# Substitutions in a minibinder against a mycobacterial dehydratase

The site on the putative pterin-4-alpha-carbinolamine dehydratase from Mycobacterium sp. posed a mixed chemical problem. A partner had to cover nonpolar helical surface, satisfy the backbone of an exposed strand edge, and accommodate the charged side chains around both.

Target sequence: MAVLTDDQVDAALPELGGWERADGALRRSVKFPAFLDGIEAVRRVAERAEAKDHHPDIDIRWRTVTFVLVTHSEGGITEKDLQMAREIDEILDR

Starting 80-residue minibinder: MSKLRKKAIKEAYKLFDDLAKIYNGKPGNEYLIKPYEDEEEDEDGEVLVPVRELFRKEKGSFEFTSILRIYIPSYLNENQ

Backbone model:
Amino acid sequence: MAVLTDDQVDAALPELGGWERADGALRRSVKFPAFLDGIEAVRRVAERAEAKDHHPDIDIRWRTVTFVLVTHSEGGITEKDLQMAREIDEILDR
Amino acid sequence: MSKLRKKAIKEAYKLFDDLAKIYNGKPGNEYLIKPYEDEEEDEDGEVLVPVRELFRKEKGSFEFTSILRIYIPSYLNENQ
């Protein structure tokens, strides 16, 4: 899987729900009504990431969860990251 | 702290352990679980403490980056 250029990533961002390019990765933060809501969301994301064999970095700060997507083996953002971002959008926007 | 909050935090720790096993199994990376570090303040002034954190060192790099972490309000942290 080839590393995408900044222009290619930026062209894809409008199709995503709240993701931004940050520090060479895709990043989305969500604040939940309660801590357990965030934990439930992370569990669902983890199940999807395991099924697709592509896992985000995850930061849980009480009610705010941040997902970071980058293909570490390639050293940049790839199509796998964009596809996983769409999967996460489906979980979060339901 | 109510029993429901204690249970939710324990569920978060279990989730962390499950994910850490998966992440530690990925080839090409070196993993480190570091001990508790200093408090942080969020955008609302809430004092948060890290209770679980997993780091990854990429092949050919000396630096570790955080890939999985949980912070909770300091007043909910039960050091035992």

All structures and binding outcomes described here were computed, not measured. In the starting model, the binder's helix lay along the target helix running from Phe35 to Glu50, and its third strand paired with the backbone of target Ile58, Ile60 and Trp62. Each round modified the current lead, the best design up to that point. Residues belong to the binder unless identified as the target's.

## Round 1

The starting binder received p.Lys3Glu, p.Ala8Met and p.Ile9Leu, and the predicted outcome for binding was an improvement. On the helix, Met8 met target Phe35 and Leu36 as alanine had, perhaps covering them more fully, while Glu3 and Leu9 made no lasting contact. Tyr71 gained a hydrogen bond to target Arg61, and Asp44 lost its salt bridge to target Lys31. No single substitution could be credited, and all three were carried forward.

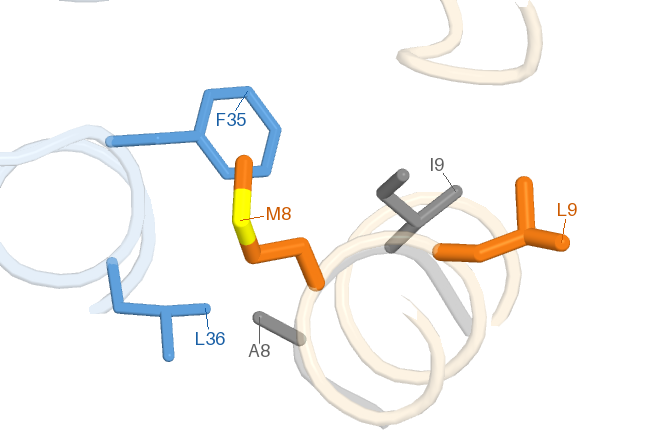
Binder p.Ala8Met and p.Ile9Leu near target Phe35 and Leu36, with old side chains gray, new ones orange and target residues blue. Here and below, any dashes link polar atoms that lie close in one sampled model; some don't hold up in repeat predictions, and the text doesn't count them.

## Round 2

When p.Lys26Asn and p.Thr65Val were made, the binder was predicted to bind worse. Loop residue Lys26 had formed a salt bridge with target Asp53, whereas neutral Asn26 found no regular partner. On the third strand, Val65 lost threonine's marginal contact with target His72. The missing charge pair was a plausible cause, and the current lead was retained.

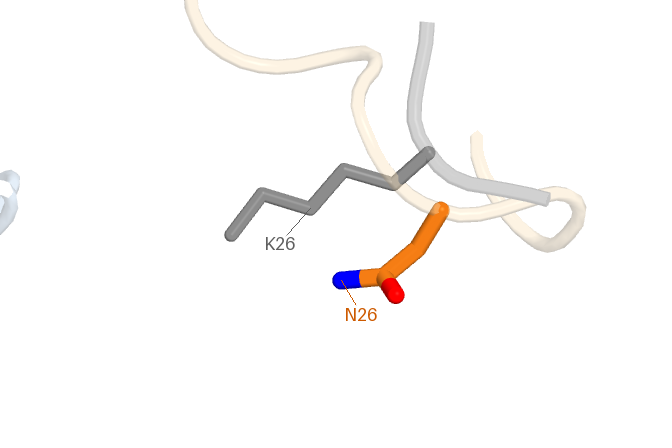
Binder p.Lys26Asn, with the old binder overlaid on the new pose and no target residue near enough to draw.

## Round 3

Carrying p.Thr65Val and p.Ile67Val, the binder was predicted to bind about as well as the current lead. Val65 rested against target His55. Val67 preserved isoleucine's contact with target Asp57 and backbone pairing with target Ile58, adding a backbone hydrogen bond to the former. Loss of the bond between Tyr71 and target Arg61 may have offset the gains. Neither substitution was adopted.

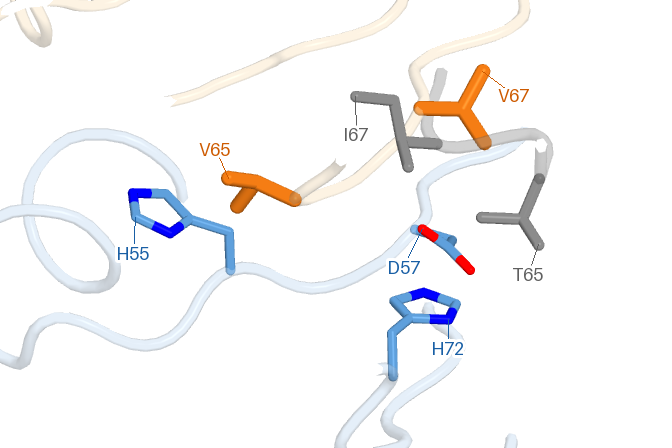
Binder p.Ile67Val and p.Thr65Val with target His55, Asp57 and His72.

## Round 4

With p.Met8Leu and p.Lys34Glu applied, modelled binding was greatly reduced. Leu8 still touched target Leu36 but no longer reached target Phe35, suggesting that branched leucine fitted this patch less readily than flexible methionine. Position 34, on the first strand, had no persistent contact before or after, although its charge reversal could have contributed. The pair was discarded.

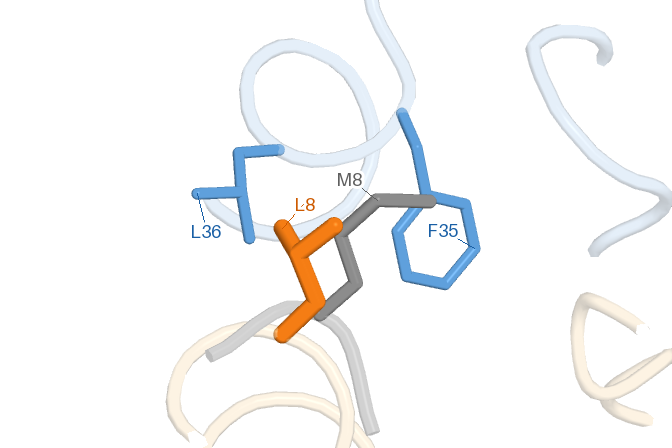
Binder p.Met8Leu with target Phe35 and Leu36.

## Round 5

The predicted affinity of the variant with p.Ile67Val and p.Ser74Leu rose above that of the current lead. The smaller Val67 kept its backbone pairing with target Ile58 but drew away from target Asp57, and loop position 74 stayed off the interface. Lys26 gained a salt bridge to target Glu50, as it had without net benefit in round 3, so the contacts did not explain the gain. Both substitutions were kept.

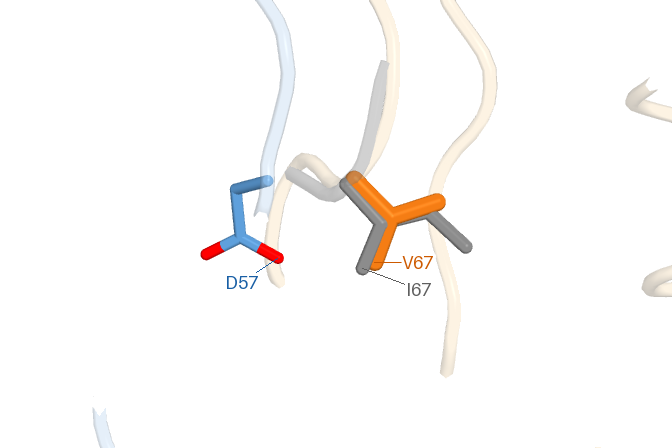
Binder p.Ile67Val with target Asp57.

## Round 6

Placed in the current lead, p.Pro73Val and p.Gln80Trp shifted computed binding very unfavorably. Pro73, just beyond the third strand, had nestled against target Phe35 and Trp62. The binder now adopted a different pose, with Val73 pairing with the backbone of target Ile60 and the previously free terminal position, now Trp80, touching target Arg61 and Trp62. Proline's rigid ring may have helped hold the earlier arrangement. The variant was set aside.

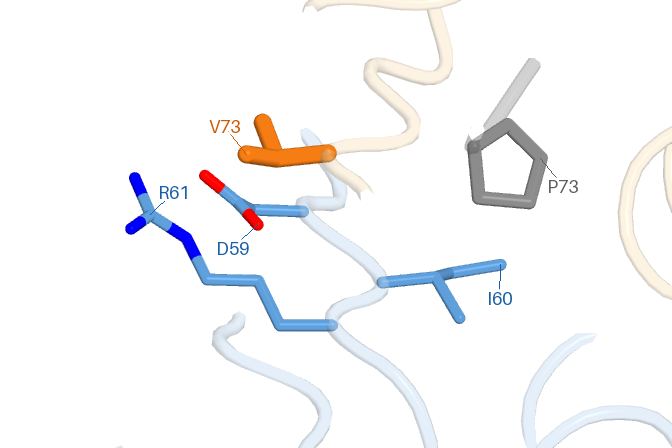
Binder p.Pro73Val with target Asp59, Ile60 and Arg61, the old binder overlaid on the new pose.

## Round 7

The binder received p.Lys14Asp, p.Glu39Tyr and p.Pro73Met, and the predicted outcome was a steep decline. Previously, Lys14 had sat near the like charge of target Arg43, and Glu39 had grazed target Arg61. The variant could not be placed reliably on the target, leaving no new contacts to interpret. Removal of Pro73 was again a suspect, though not isolated, and nothing was carried forward.

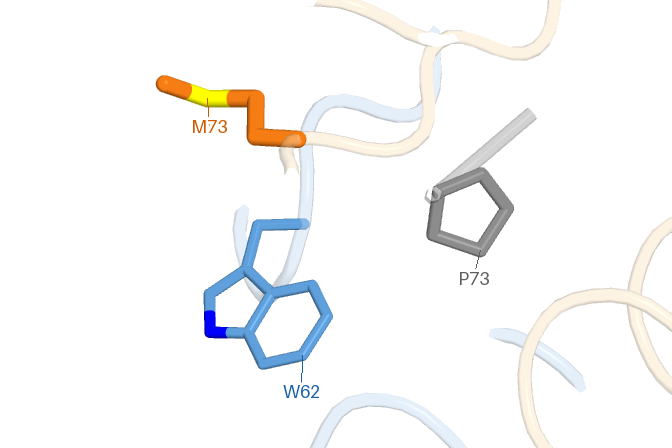
Binder p.Pro73Met with target Trp62, the old binder overlaid on the new pose.

## Round 8

When p.Met8Ala and p.Asp38Glu were made, the binder was expected to bind slightly better. Ala8 still touched target Phe35 and Leu36, suggesting that methionine's length was dispensable. On the first strand, the longer Glu38 just reached target Arg61, a complementary charge. Gln80 also gained a backbone hydrogen bond with target Phe35, while Leu76 left target Trp62. This variant became the current lead.

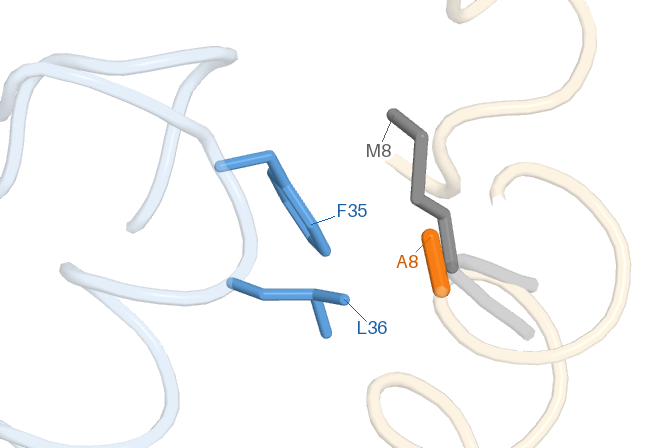
Binder p.Met8Ala with target Phe35 and Leu36.

## Round 9

Carrying p.Ala8Leu, p.Gly25Asn and p.Thr65Lys, the design was predicted to be a far weaker binder. The pose moved, and Leu8 lay against target Phe35 and Trp62, away from target Leu36. Asn25 gained a hydrogen bond to target Glu50 and Lys65 brushed target Ser73, but Glu11 lost its salt bridge to target Arg43. As in round 4, leucine may have fitted poorly. All three were dropped.

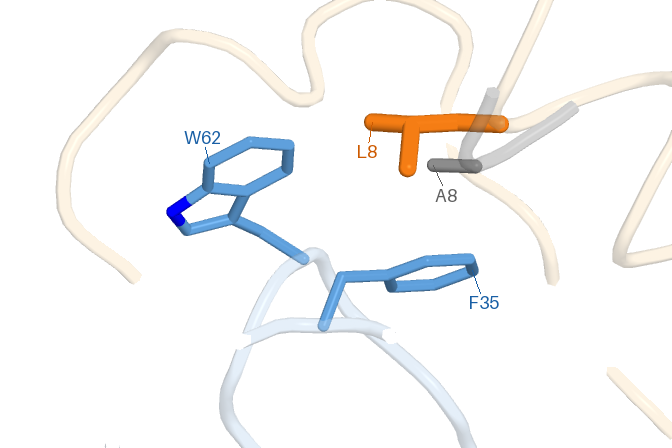
Binder p.Ala8Leu with target Phe35 and Trp62, the old binder overlaid on the new pose.

## Round 10

With p.Ala8Gln applied, modelled binding was roughly maintained. Glutamine contacted target Phe35 and Leu36 just as alanine had. Like methionine, it has a flexible stem that could presumably adapt to these nonpolar side chains, so length alone seemed no obstacle. The current lead kept Ala8.

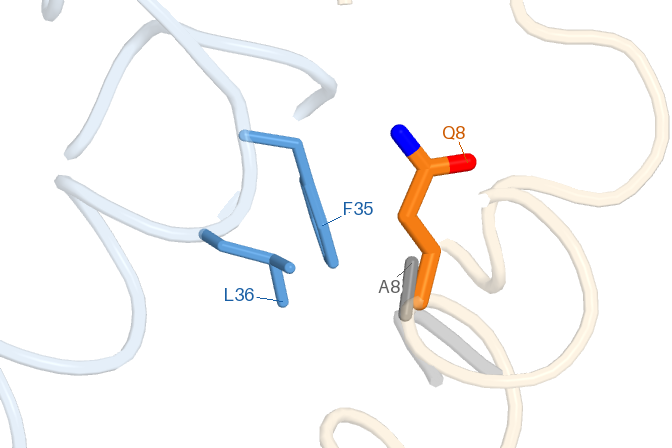
Binder p.Ala8Gln with target Phe35 and Leu36.

## Round 11

The p.Val67Lys variant's predicted affinity rose slightly above that of the current lead. Lys67 kept the pairing with target Ile58 and exchanged valine's packing against target Asp57 for a backbone hydrogen bond. A positive charge may suit this acidic strand, although Lys67 formed no salt bridge. The pose also moved, bringing Ala8 to target Trp62 and Ile22 to target Glu47 and Glu50. Glu11 again parted from target Arg43, so that loss alone was unlikely to explain round 9. Lys67 was adopted.

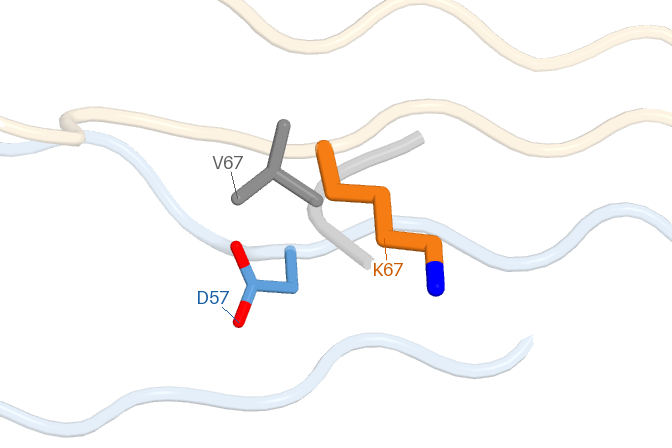
Binder p.Val67Lys with target Asp57.

## Round 12

Introduced together, p.Ala8Phe, p.Arg56Lys and p.Ser66Lys shifted computed binding very unfavorably. Phe8 touched target Phe35, Leu36 and Trp62, possibly crowding them. On the second strand, Lys56 kept the positive charge but lost arginine's salt bridges to target Glu50 and Asp53, perhaps lacking its reach and broad guanidinium group. Lys66 gave up serine's contact with target His55. Any of these could have mattered, and none was kept.

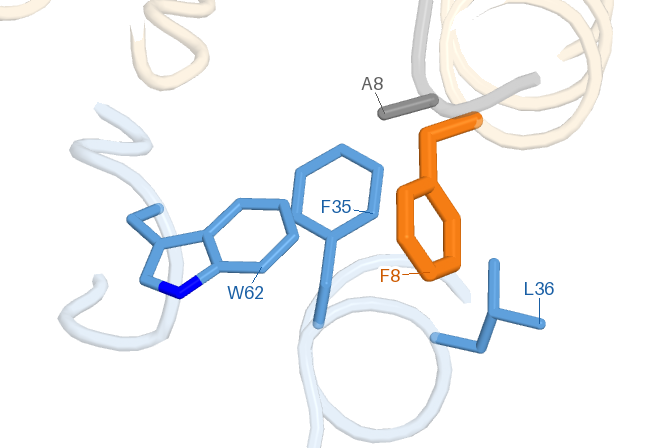
Binder p.Ala8Phe with target Phe35, Leu36 and Trp62.

## Round 13

The binder received p.Leu76Tyr, and the predicted outcome was essentially no change. Either side chain at this loop position leaned on target Trp62, suggesting that an aromatic ring added little to the nonpolar cover leucine supplied. Leu76 remained in the current lead.

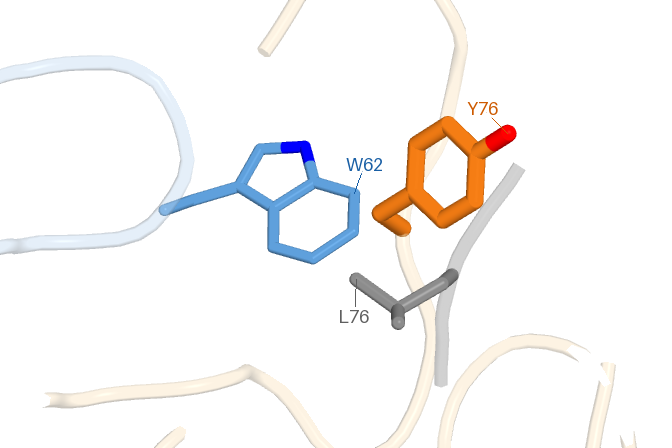
Binder p.Leu76Tyr with target Trp62.

## Round 14

When p.Lys26Asn was made alone, the binder was predicted to bind better. By this stage Lys26 only skimmed target Glu50, whereas the shorter Asn26 settled against it and formed a hydrogen bond. In round 2, alongside p.Thr65Val, the same substitution had removed a salt bridge and found no replacement. Its value therefore appeared to depend on the pose and surrounding sequence. Asn26 was carried forward.

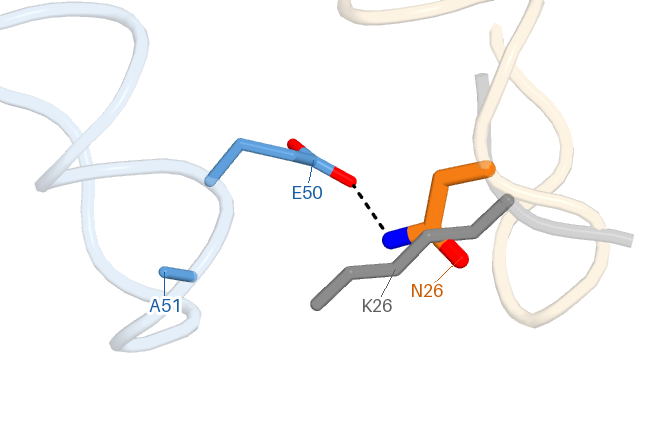
Binder p.Lys26Asn with target Glu50 and Ala51.

## Round 15

Carrying p.Lys67Arg, the binder was predicted to differ little from the current lead. Arg67 reproduced lysine's backbone hydrogen bonds to target Asp57 and Ile58, consistent with either long, basic side chain serving here. Leu54 lost contact with target His55 at no evident cost. Lys67 was retained.

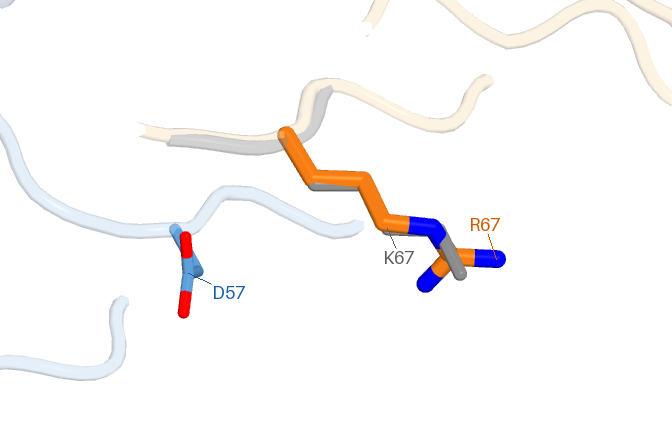
Binder p.Lys67Arg with target Asp57.

## Round 16

With p.Arg56Asn, p.Lys67His and p.Arg69Trp applied, modelled binding was greatly reduced. Asn56 lost the salt bridge to target Asp53, and Trp69 lost that to target Asp59, lying instead against target Asp57, to which His67 hydrogen-bonded. Backbone pairing with target Ile58 and Ile60 survived. Stripping positive charge from opposite these aspartates was thus a likely cause, although the individual effects were not separated. The variant was rejected.

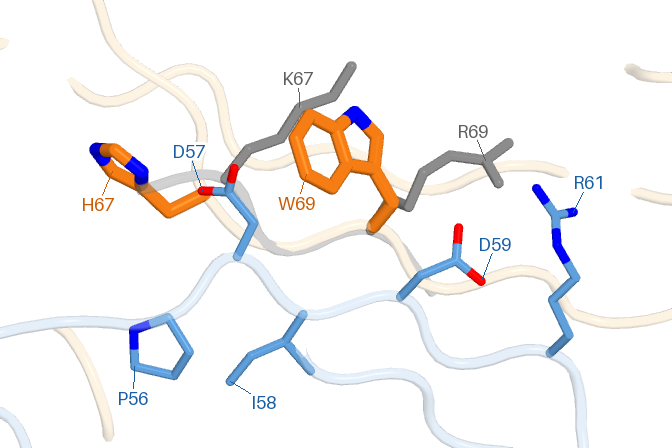
Binder p.Arg69Trp and p.Lys67His with target Pro56, Asp57, Ile58, Asp59 and Arg61.

## The final design and the target's preferences

The best design overall came from round 14. Its interface was modelled confidently, and it was predicted to bind far better than the starting binder, from which it differed by p.Lys3Glu, p.Ile9Leu, p.Lys26Asn, p.Asp38Glu, p.Ile67Lys and p.Ser74Leu.

Final sequence: MSELRKKALKEAYKLFDDLAKIYNGNPGNEYLIKPYEEEEEDEDGEVLVPVRELFRKEKGSFEFTSKLRIYIPLYLNENQ

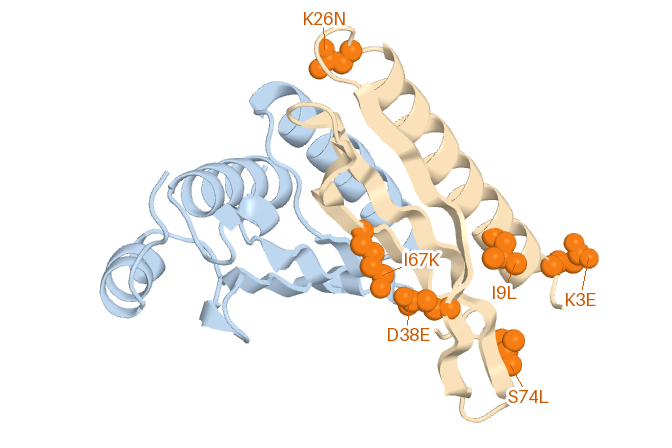
The final complex, with the target pale blue, the binder pale orange and side chains differing from the start as orange spheres.

The predictions favored a binder that paired the backbone of positions 67, 69 and 71 with target Ile58, Ile60 and Trp62. Nonpolar side chains flanked this pairing: Leu15, Leu19 and Ile22 along the target helix, Leu68 and Ile70 against target Ile60, and Ile72, Pro73 and Leu76 around target Trp62. Apart from 73 and 76, these nonpolar positions were never varied. Position 8, beside target Phe35, suited alanine and tolerated flexible methionine or glutamine.

Opposite the target's acidic residues, the models favored Arg56 for target Asp53, Arg69 for target Asp59, lysine or arginine at 67 near target Asp57 and, in the final pose, a hydrogen-bonding Asn26 for target Glu50. They argued against leucine or phenylalanine at 8, replacing Pro73, and removing the arginines at 56 and 69, although each of these cautions rested on substitutions made in combination.